Q: Which surface of the target, a DUF2867 domain-containing protein from Actinomycetes, does this nanobody cover?

Target: MSKTEEQDRYRVKSLVGAGEMTEDVLARSTMHADYVDHFFVDVAVAATPERWARAMFGDVPTAAERFIWQGLLQLKLIGGWTPTSVAGWRIAEATSQWIRLETRSHSLTVHLVIHAANGRLELTTFVRYDRGLGRWVWVPLSAVHRRLAPSVLTDAISRLGSRATPRV

Starting nanobody: QVQLQESGGGLVQPGGSLRLSCAASGDVSSILLVGWYRQSPGKQRELVATINLFGGTYHVYSVKGRFTISRENAKNAWYLQMNSLKPEDTGVYYCHALLLDAEESWGQGTQVTVSS

The two are predicted to dock like this:
């Protein structure tokens, strides 16, 4: 494939707002979110939702993730590797098709849902404002989040593609 | 674009104190988050402390209670007060900013050496 065709193959698409989501997507979270976004892309590699989540974020929080999640958002993170967490986020529910990661701060509750089925990888972010400060913290970051989210998916594709097609 | 410049590093004995400063210029109103990182010889750069645009702070466990990040909005400046310094704190300290458009800016680094 040419570089242009390869870039088009991994074009990440997005939807913002609960009204833009299907009921199936919304049902993957147990809370009434004040903010929802949804990023998705077609993938050739099949893997479990948990394996995709670890490809996106790592097993334990990175310095960059701590900077954003703990620094900007003040989110609580589990510091070490556990079978019940991904990058410091608690695994709240896992099915064959999707996994929900949860954490909170004093002012925000956040659910990340990674869905992987039928050749499609999806990342959905649900945010509830538990206190007024939560909106003020999340609103500026949501623009940053939406700008960076496509690379989270494409980097995960590259990481799992490397394992499926070893690189020298 | 935002430019960051650190100052205040130096040589200090164990138990001593230093205050690092980070001055920002350019599009400073776009800064969402400022952090200090450090890099010890032979190690990867690691996060030390952060302060967000609302004043919320985070300090990594190894410096909590000894280091305090703060800001002075009138001067577009951020500080890292470092007390009870240990030889393990030796390294190059970098100021880092995350901007509204998801861009990042790094300072040049300032050397901190803690040695008897």
């Amino acid at each position: 494939m040419s570089k242009t065709e390869e870039q088009d193959r991994y074009r990440v698409k997005s939807l913002v707002g609960a009204g833009e989501m299907t009921e199936d997507v919304l049902a993957r979270s147990t809370m009434h979110a004040d903010y929802v976004d949804h990023f998705f892309v077609d993938v050739a590699v099949a893997a479990t939702p948990e394996r995709w989540a670890r490809a996106m974020f790592g097993d334990v929080p990175t310095a960059a993730e701590r900077f954003i999640w703990q620094g900007l958002l003040q989110l609580k993170l589990i510091g070490g590797w556990t079978p019940t967490s991904v990058a410091g986020w608690r695994i709240a529910e896992a099915t064959s098709q999707w996994i929900r990661l949860e954490t909170r701060s004093h002012s925000l509750t956040v659910h990340l849902v990674i869905h992987a089925a039928n050749g499609r990888l999806e990342l959905t972010t649900f945010v509830r404002y538990d206190r007024g400060l939560g909106r003020w913290v999340w609103v500026p970051l949501s623009a940053v989040h939406r700008r960076l989210a496509p690379s989270v998916l494409t980097d995960a594709i590259s990481r799992l593609g490397s394992r499926a097609t070893p690189r020298v | 674009q935002v430019q960051l410049q650190e100052s205040g590093g130096g040589l200090v004995q164990p138990g001593g104190s230093l205050r690092l400063s980070c001055a920002a210029s350019g599009d400073v109103s776009s800064i969402l988050l400022v952090g200090w990182y450090r890099q010890s010889p032979g190690k990867q750069r690691e996060l030390v402390a952060t302060i967000n645009l609302f004043g919320g702070t985070y300090h990594v466990y190894s410096v909590k209670g000894r280091f305090t990040i703060s800001r002075e909005n009138a001067k577009n400046a951020w500080y890292l007060q470092m007390n009870s310094l240990k030889p393990e704190d030796t390294g190059v300290y970098y100021c880092h900013a995350l901007l509204l458009d998801a861009e990042e800016s790094w300072g040049q680094g300032t050397q901190v050496t803690v040695s008897s």

A: A largely helical, hydrophobic patch, with target F67, G71 and L72 in one stretch and V137, P140, V144 and R147 in another. Numbering is sequential along each chain, not by an antibody scheme. All structures and binding changes here are computed, and none is verified by measurement.

Q: What do L53I in CDR2 and D101N in CDR3 do?

A: Predicted affinity increases, and this mutant becomes the parent sequence, the base for further substitutions. Binder residue 53 has no stable target contact either way, while residue 101 keeps its backbone hydrogen bond to target R147. The contacts do not explain the gain, and neither substitution can be credited alone.

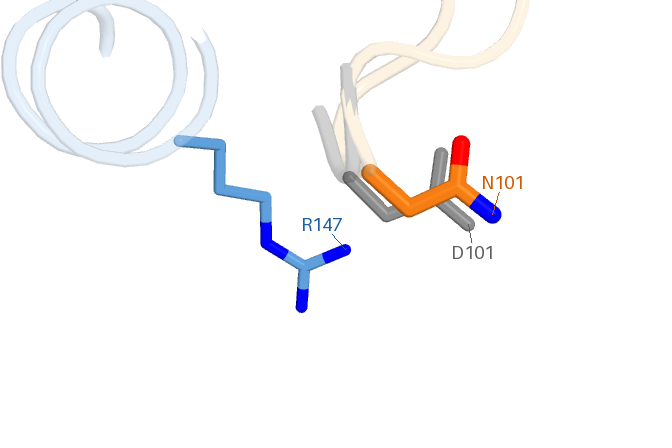
D101N beside target R147, with the old side chain gray, the new one orange and the target blue. Dashes in these pictures mark polar contacts in a single prediction; the text follows the consensus of the predictions, so the two can differ.

Q: How about N52L with Y58L, both in CDR2?

A: The modelled interaction gets much weaker. In the parent sequence, N52 hydrogen-bonds to the backbone of target G71 and L72, and Y58 to target R66 and Q70. Leucine side chains cannot make these bonds, a plausible cause, although the mutant cannot be placed reliably on the target.

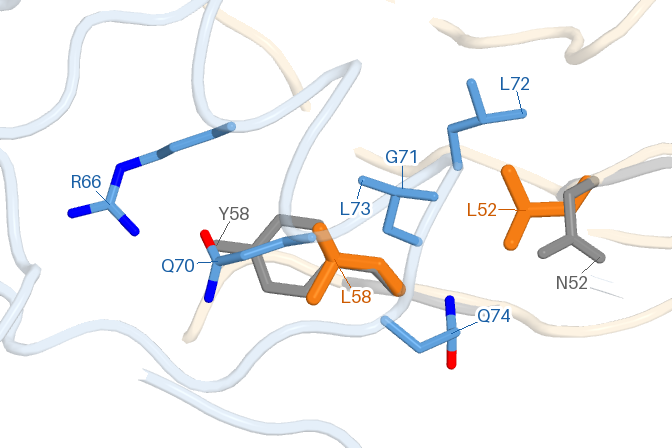
N52L and Y58L overlaid on the parent pose, with target R66, Q70, G71, L72, L73 and Q74.

Q: And L33S in CDR1 with L100Y in CDR3?

A: This pair is expected to hurt badly. Binder L33 rests against target F67, G71 and L72, whereas L100 only grazes target V144. Serine may put an unpaired hydroxyl in a greasy spot, or tyrosine may not fit, but the mutant's binding position is too uncertain to tell.

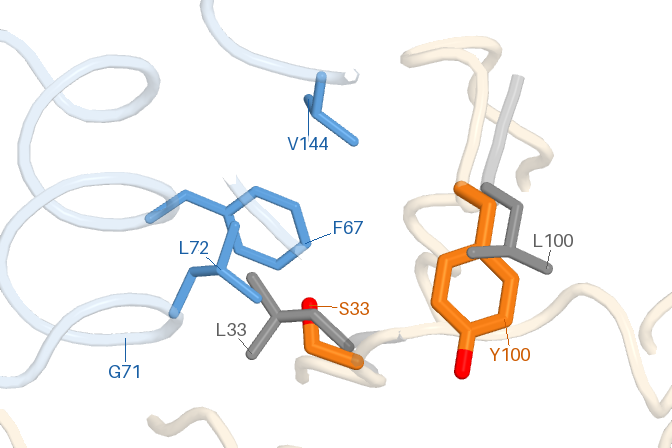
L33S and L100Y overlaid on the parent pose, with target F67, G71, L72 and V144.

Q: What does L33G do alone?

A: Predicted affinity increases greatly, and G33 joins I53 and N101 in the parent sequence. Glycine only brushes target F67 and L72, but binder L98 gains contact with target I68 and L72, and binder F54 with target L133. Removing the side chain probably lets the surrounding loops settle closer.

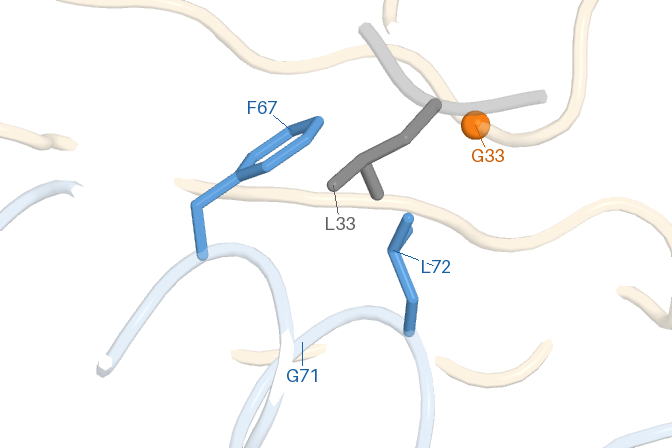
L33G with target F67, G71 and L72.

Q: What about G56S in CDR2?

A: Predicted affinity is essentially unchanged, so G56 stays. The glycine skims target G71 and Q74, while serine sits against Q74. That closer contact with a polar residue apparently adds little.

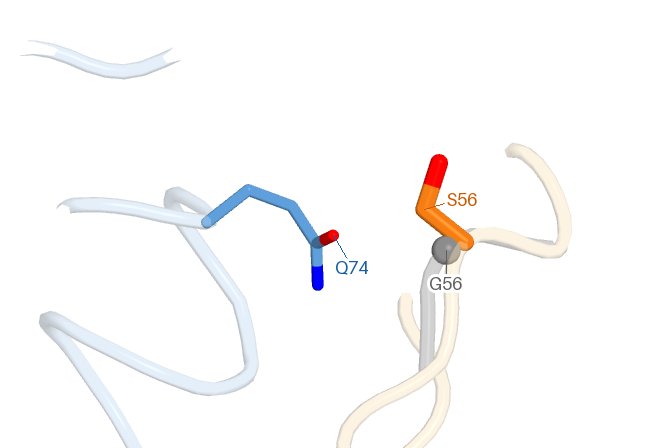
G56S with target Q74.

Q: And N52T together with G56K?

A: They are predicted to weaken binding. Threonine still touches target L72 but loses asparagine's hydrogen bond to its backbone. Lysine lies against target Q74, while the backbone of binder T57 loses its bond to that residue. Either lost bond could contribute.

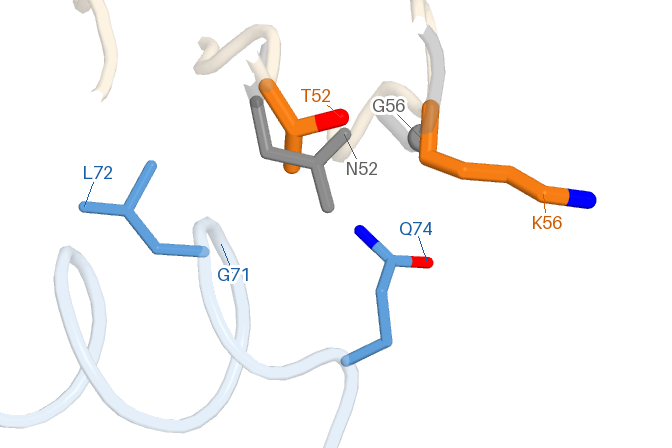
N52T and G56K with target G71, L72 and Q74.

Q: What happens with F54Y in CDR2?

A: The modelled interaction stays about as strong, and F54 is retained. Both rings lie against target L133, W136 and V137. Tyrosine adds a hydrogen bond to the W136 backbone, perhaps just repaying the cost of taking its hydroxyl out of water.

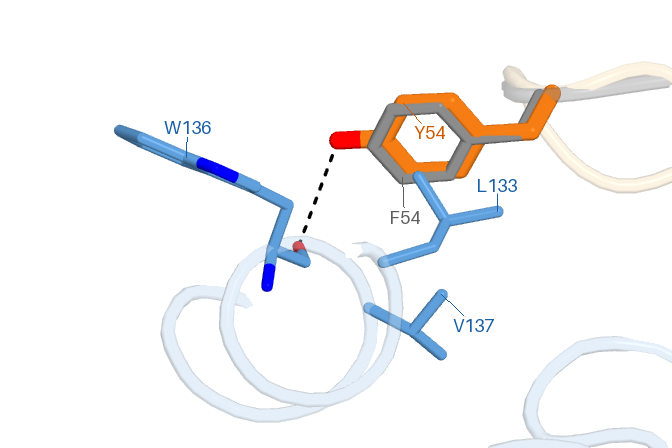
F54Y with target L133, W136 and V137.

Q: What if F54A is paired with A102W in CDR3?

A: Predicted affinity decreases sharply. Alanine gives up the ring's contacts, and tryptophan meets target I68 and L148, where binder A102 fits against V144, R147 and L148. The nanobody shifts: its framework Y37 and L47 reach target A63 and Q70, respectively. Meanwhile binder L32 leaves target L141, L47 leaves target F67, and N52 loses its bond to target L72.

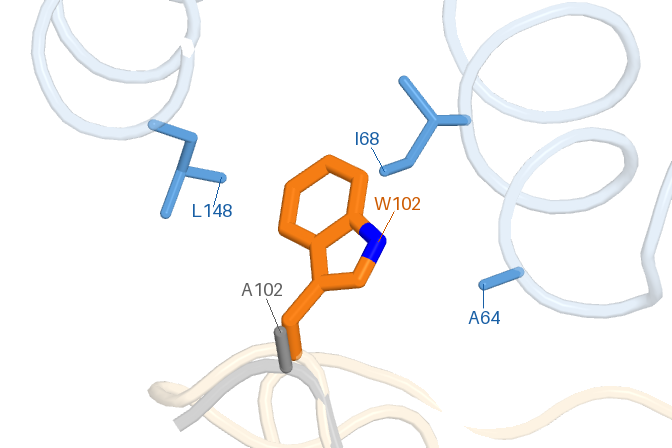
A102W with target A64, I68 and L148, the parent overlaid on the new pose.

Q: And A102R by itself?

A: It is predicted to weaken binding severely. Arginine keeps contact with target L148, hydrogen-bonds to S151 and forms a salt bridge with D155, though near the target's like-charged R159. The nanobody shifts with the same gains and losses elsewhere as in the tryptophan mutant. Since binder F54 is intact here, bulk at 102 seems enough to disturb the fit.

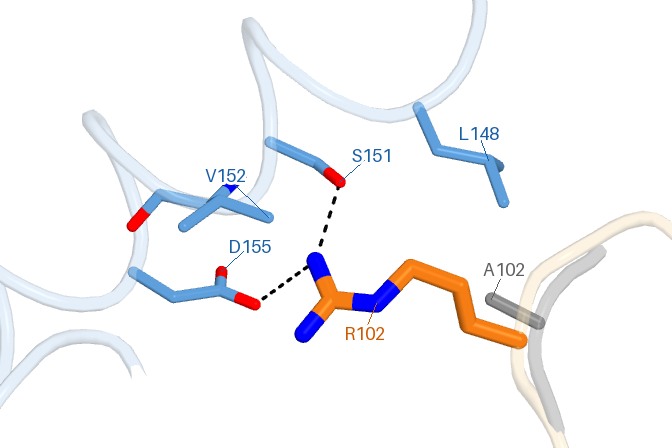
A102R with target L148, S151, V152 and D155, the parent overlaid on the new pose.

Q: How do T57L in CDR2 and H96M in CDR3 fare?

A: They are expected to make little difference, and neither is kept. Binder residue 57 bonds to target Q74 through its backbone, which leucine preserves. Methionine, like histidine, leans on target F67. Binder L98 loses contact with target V144, with no evident net cost.

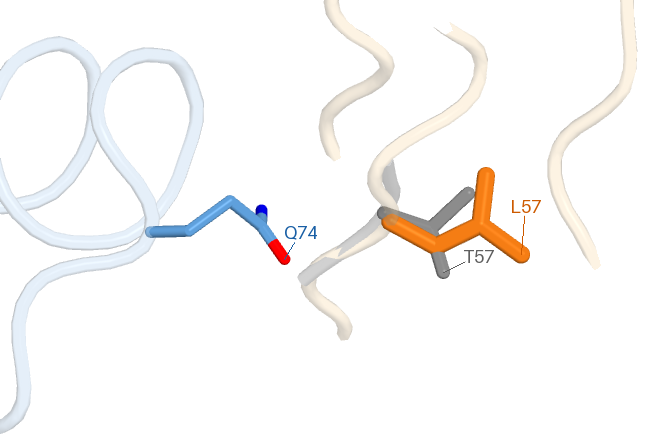
T57L with target Q74.

Q: What does G35E in CDR1 do?

A: The modelled interaction becomes far weaker. Binder G35 lightly touches target F67, so glutamate probably forces bulk and charge against that ring. No dependable pose emerges to check this.

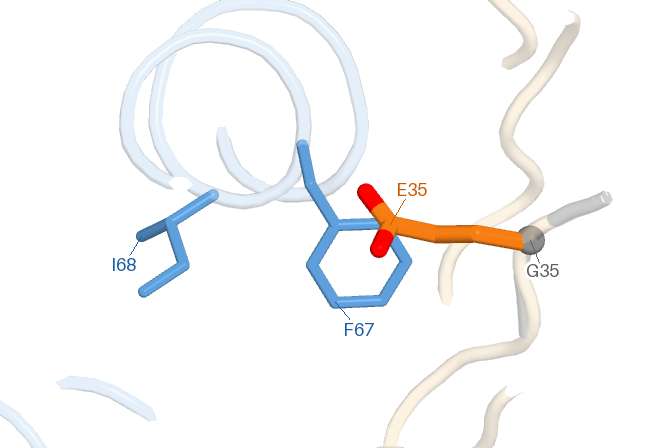
G35E overlaid on the parent pose, with target F67 and I68.

Q: And L98S with L100I, both in CDR3?

A: A large decrease in affinity is predicted. Binder L98 spans target F67, I68, L72 and V144, whereas serine reaches only F67. Isoleucine at 100, like leucine, just grazes target P140 and V144. Lost hydrophobic contact at 98 is therefore the likelier cause, though it is not isolated.

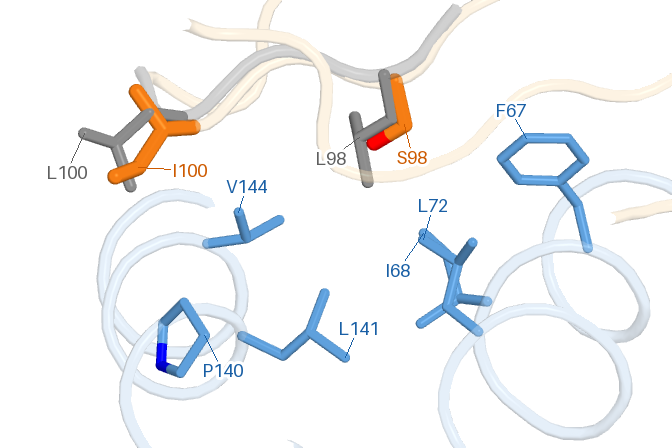
L98S and L100I with target F67, I68, L72, P140, L141 and V144.

Q: What about G33V with L98F?

A: Together they are expected to hurt greatly. Binder G33 and L98 both face target F67 and L72, so enlarging both may overcrowd that patch despite the suitable hydrophobic chemistry. The mutant's placement is unresolved, leaving this an inference.

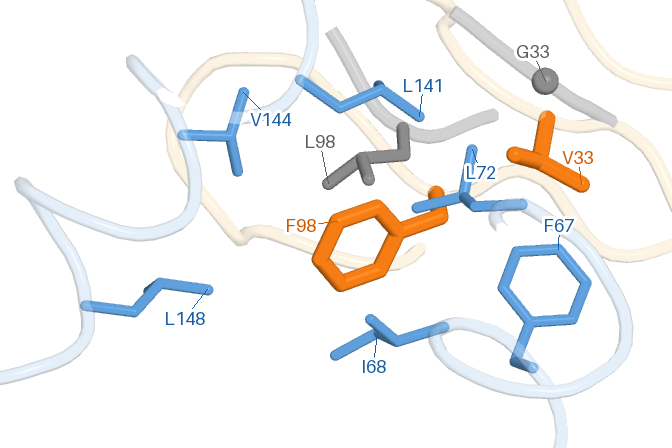
G33V and L98F overlaid on the parent pose, with target F67, I68, L72, L141, V144 and L148.

Q: How does L100V compare?

A: Predicted affinity holds about level, so leucine stays. The shorter valine loses a faint contact with target P140 and still brushes V144, suggesting that this side chain contributes little.

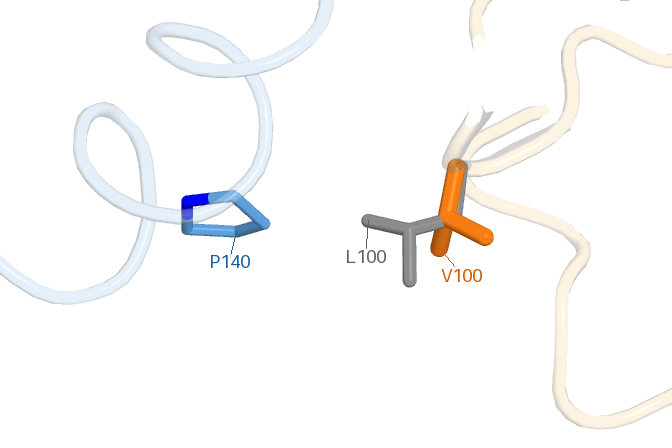
L100V with target P140.

Q: And L100R?

A: It is expected neither to help nor to hurt appreciably, and the parent sequence stands. Arginine also drops the glancing contact with target P140 and skims V144, presumably leaving its charge in water.

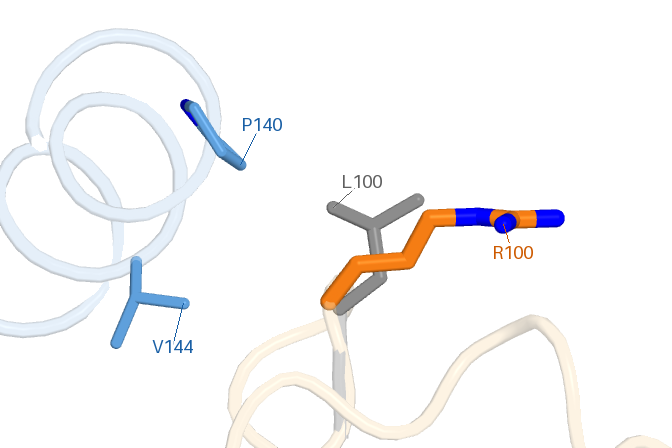
L100R with target P140 and V144.

Q: Which design comes out best overall?

A: The one carrying L33G, L53I and D101N. It is predicted to bind far more strongly than the starting nanobody, and its interface is modelled with confidence.

Final sequence: QVQLQESGGGLVQPGGSLRLSCAASGDVSSILGVGWYRQSPGKQRELVATINIFGGTYHVYSVKGRFTISRENAKNAWYLQMNSLKPEDTGVYYCHALLLNAEESWGQGTQVTVSS

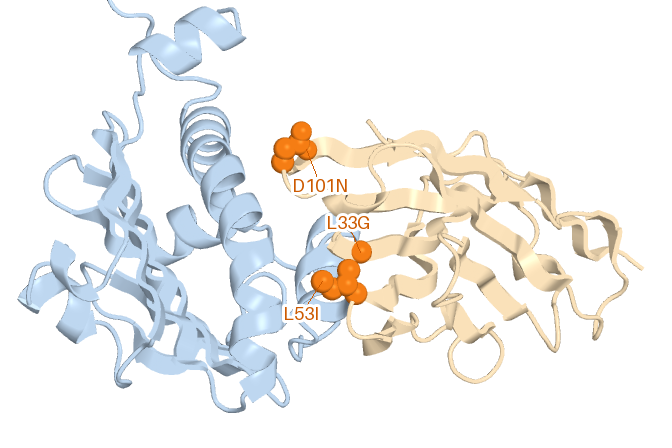
The whole final complex, with the target pale blue, the binder pale orange and the side chains that differ from the start as orange spheres.

Q: What does this target want from a binder?

A: The predictions favor a close hydrophobic fit around target F67 and L72. Leucine at binder 98 links that patch to target V144, with binder L47, T50 and H96 also surrounding F67. An aromatic ring at binder 54 covers target L133, W136 and V137, and binder L32 meets target P140 and L141. Hydrogen bonds complete the interface: from the side chains of binder N52 and Y58 to target L72 and Q70, and from the backbone at 57 and 101 to target Q74 and R147.

They also favor small residues where the binder seems to approach closely: glycine at 33 and 35, and alanine at 102. Binder positions 56, 57, 96 and 100 tolerate some variation. The changes they argue against are bulk or charge at the tight sites and, on the evidence of paired substitutions, stripping the hydrogen-bonding groups from 52 and 58 or the hydrophobic side chains from 54 and 98.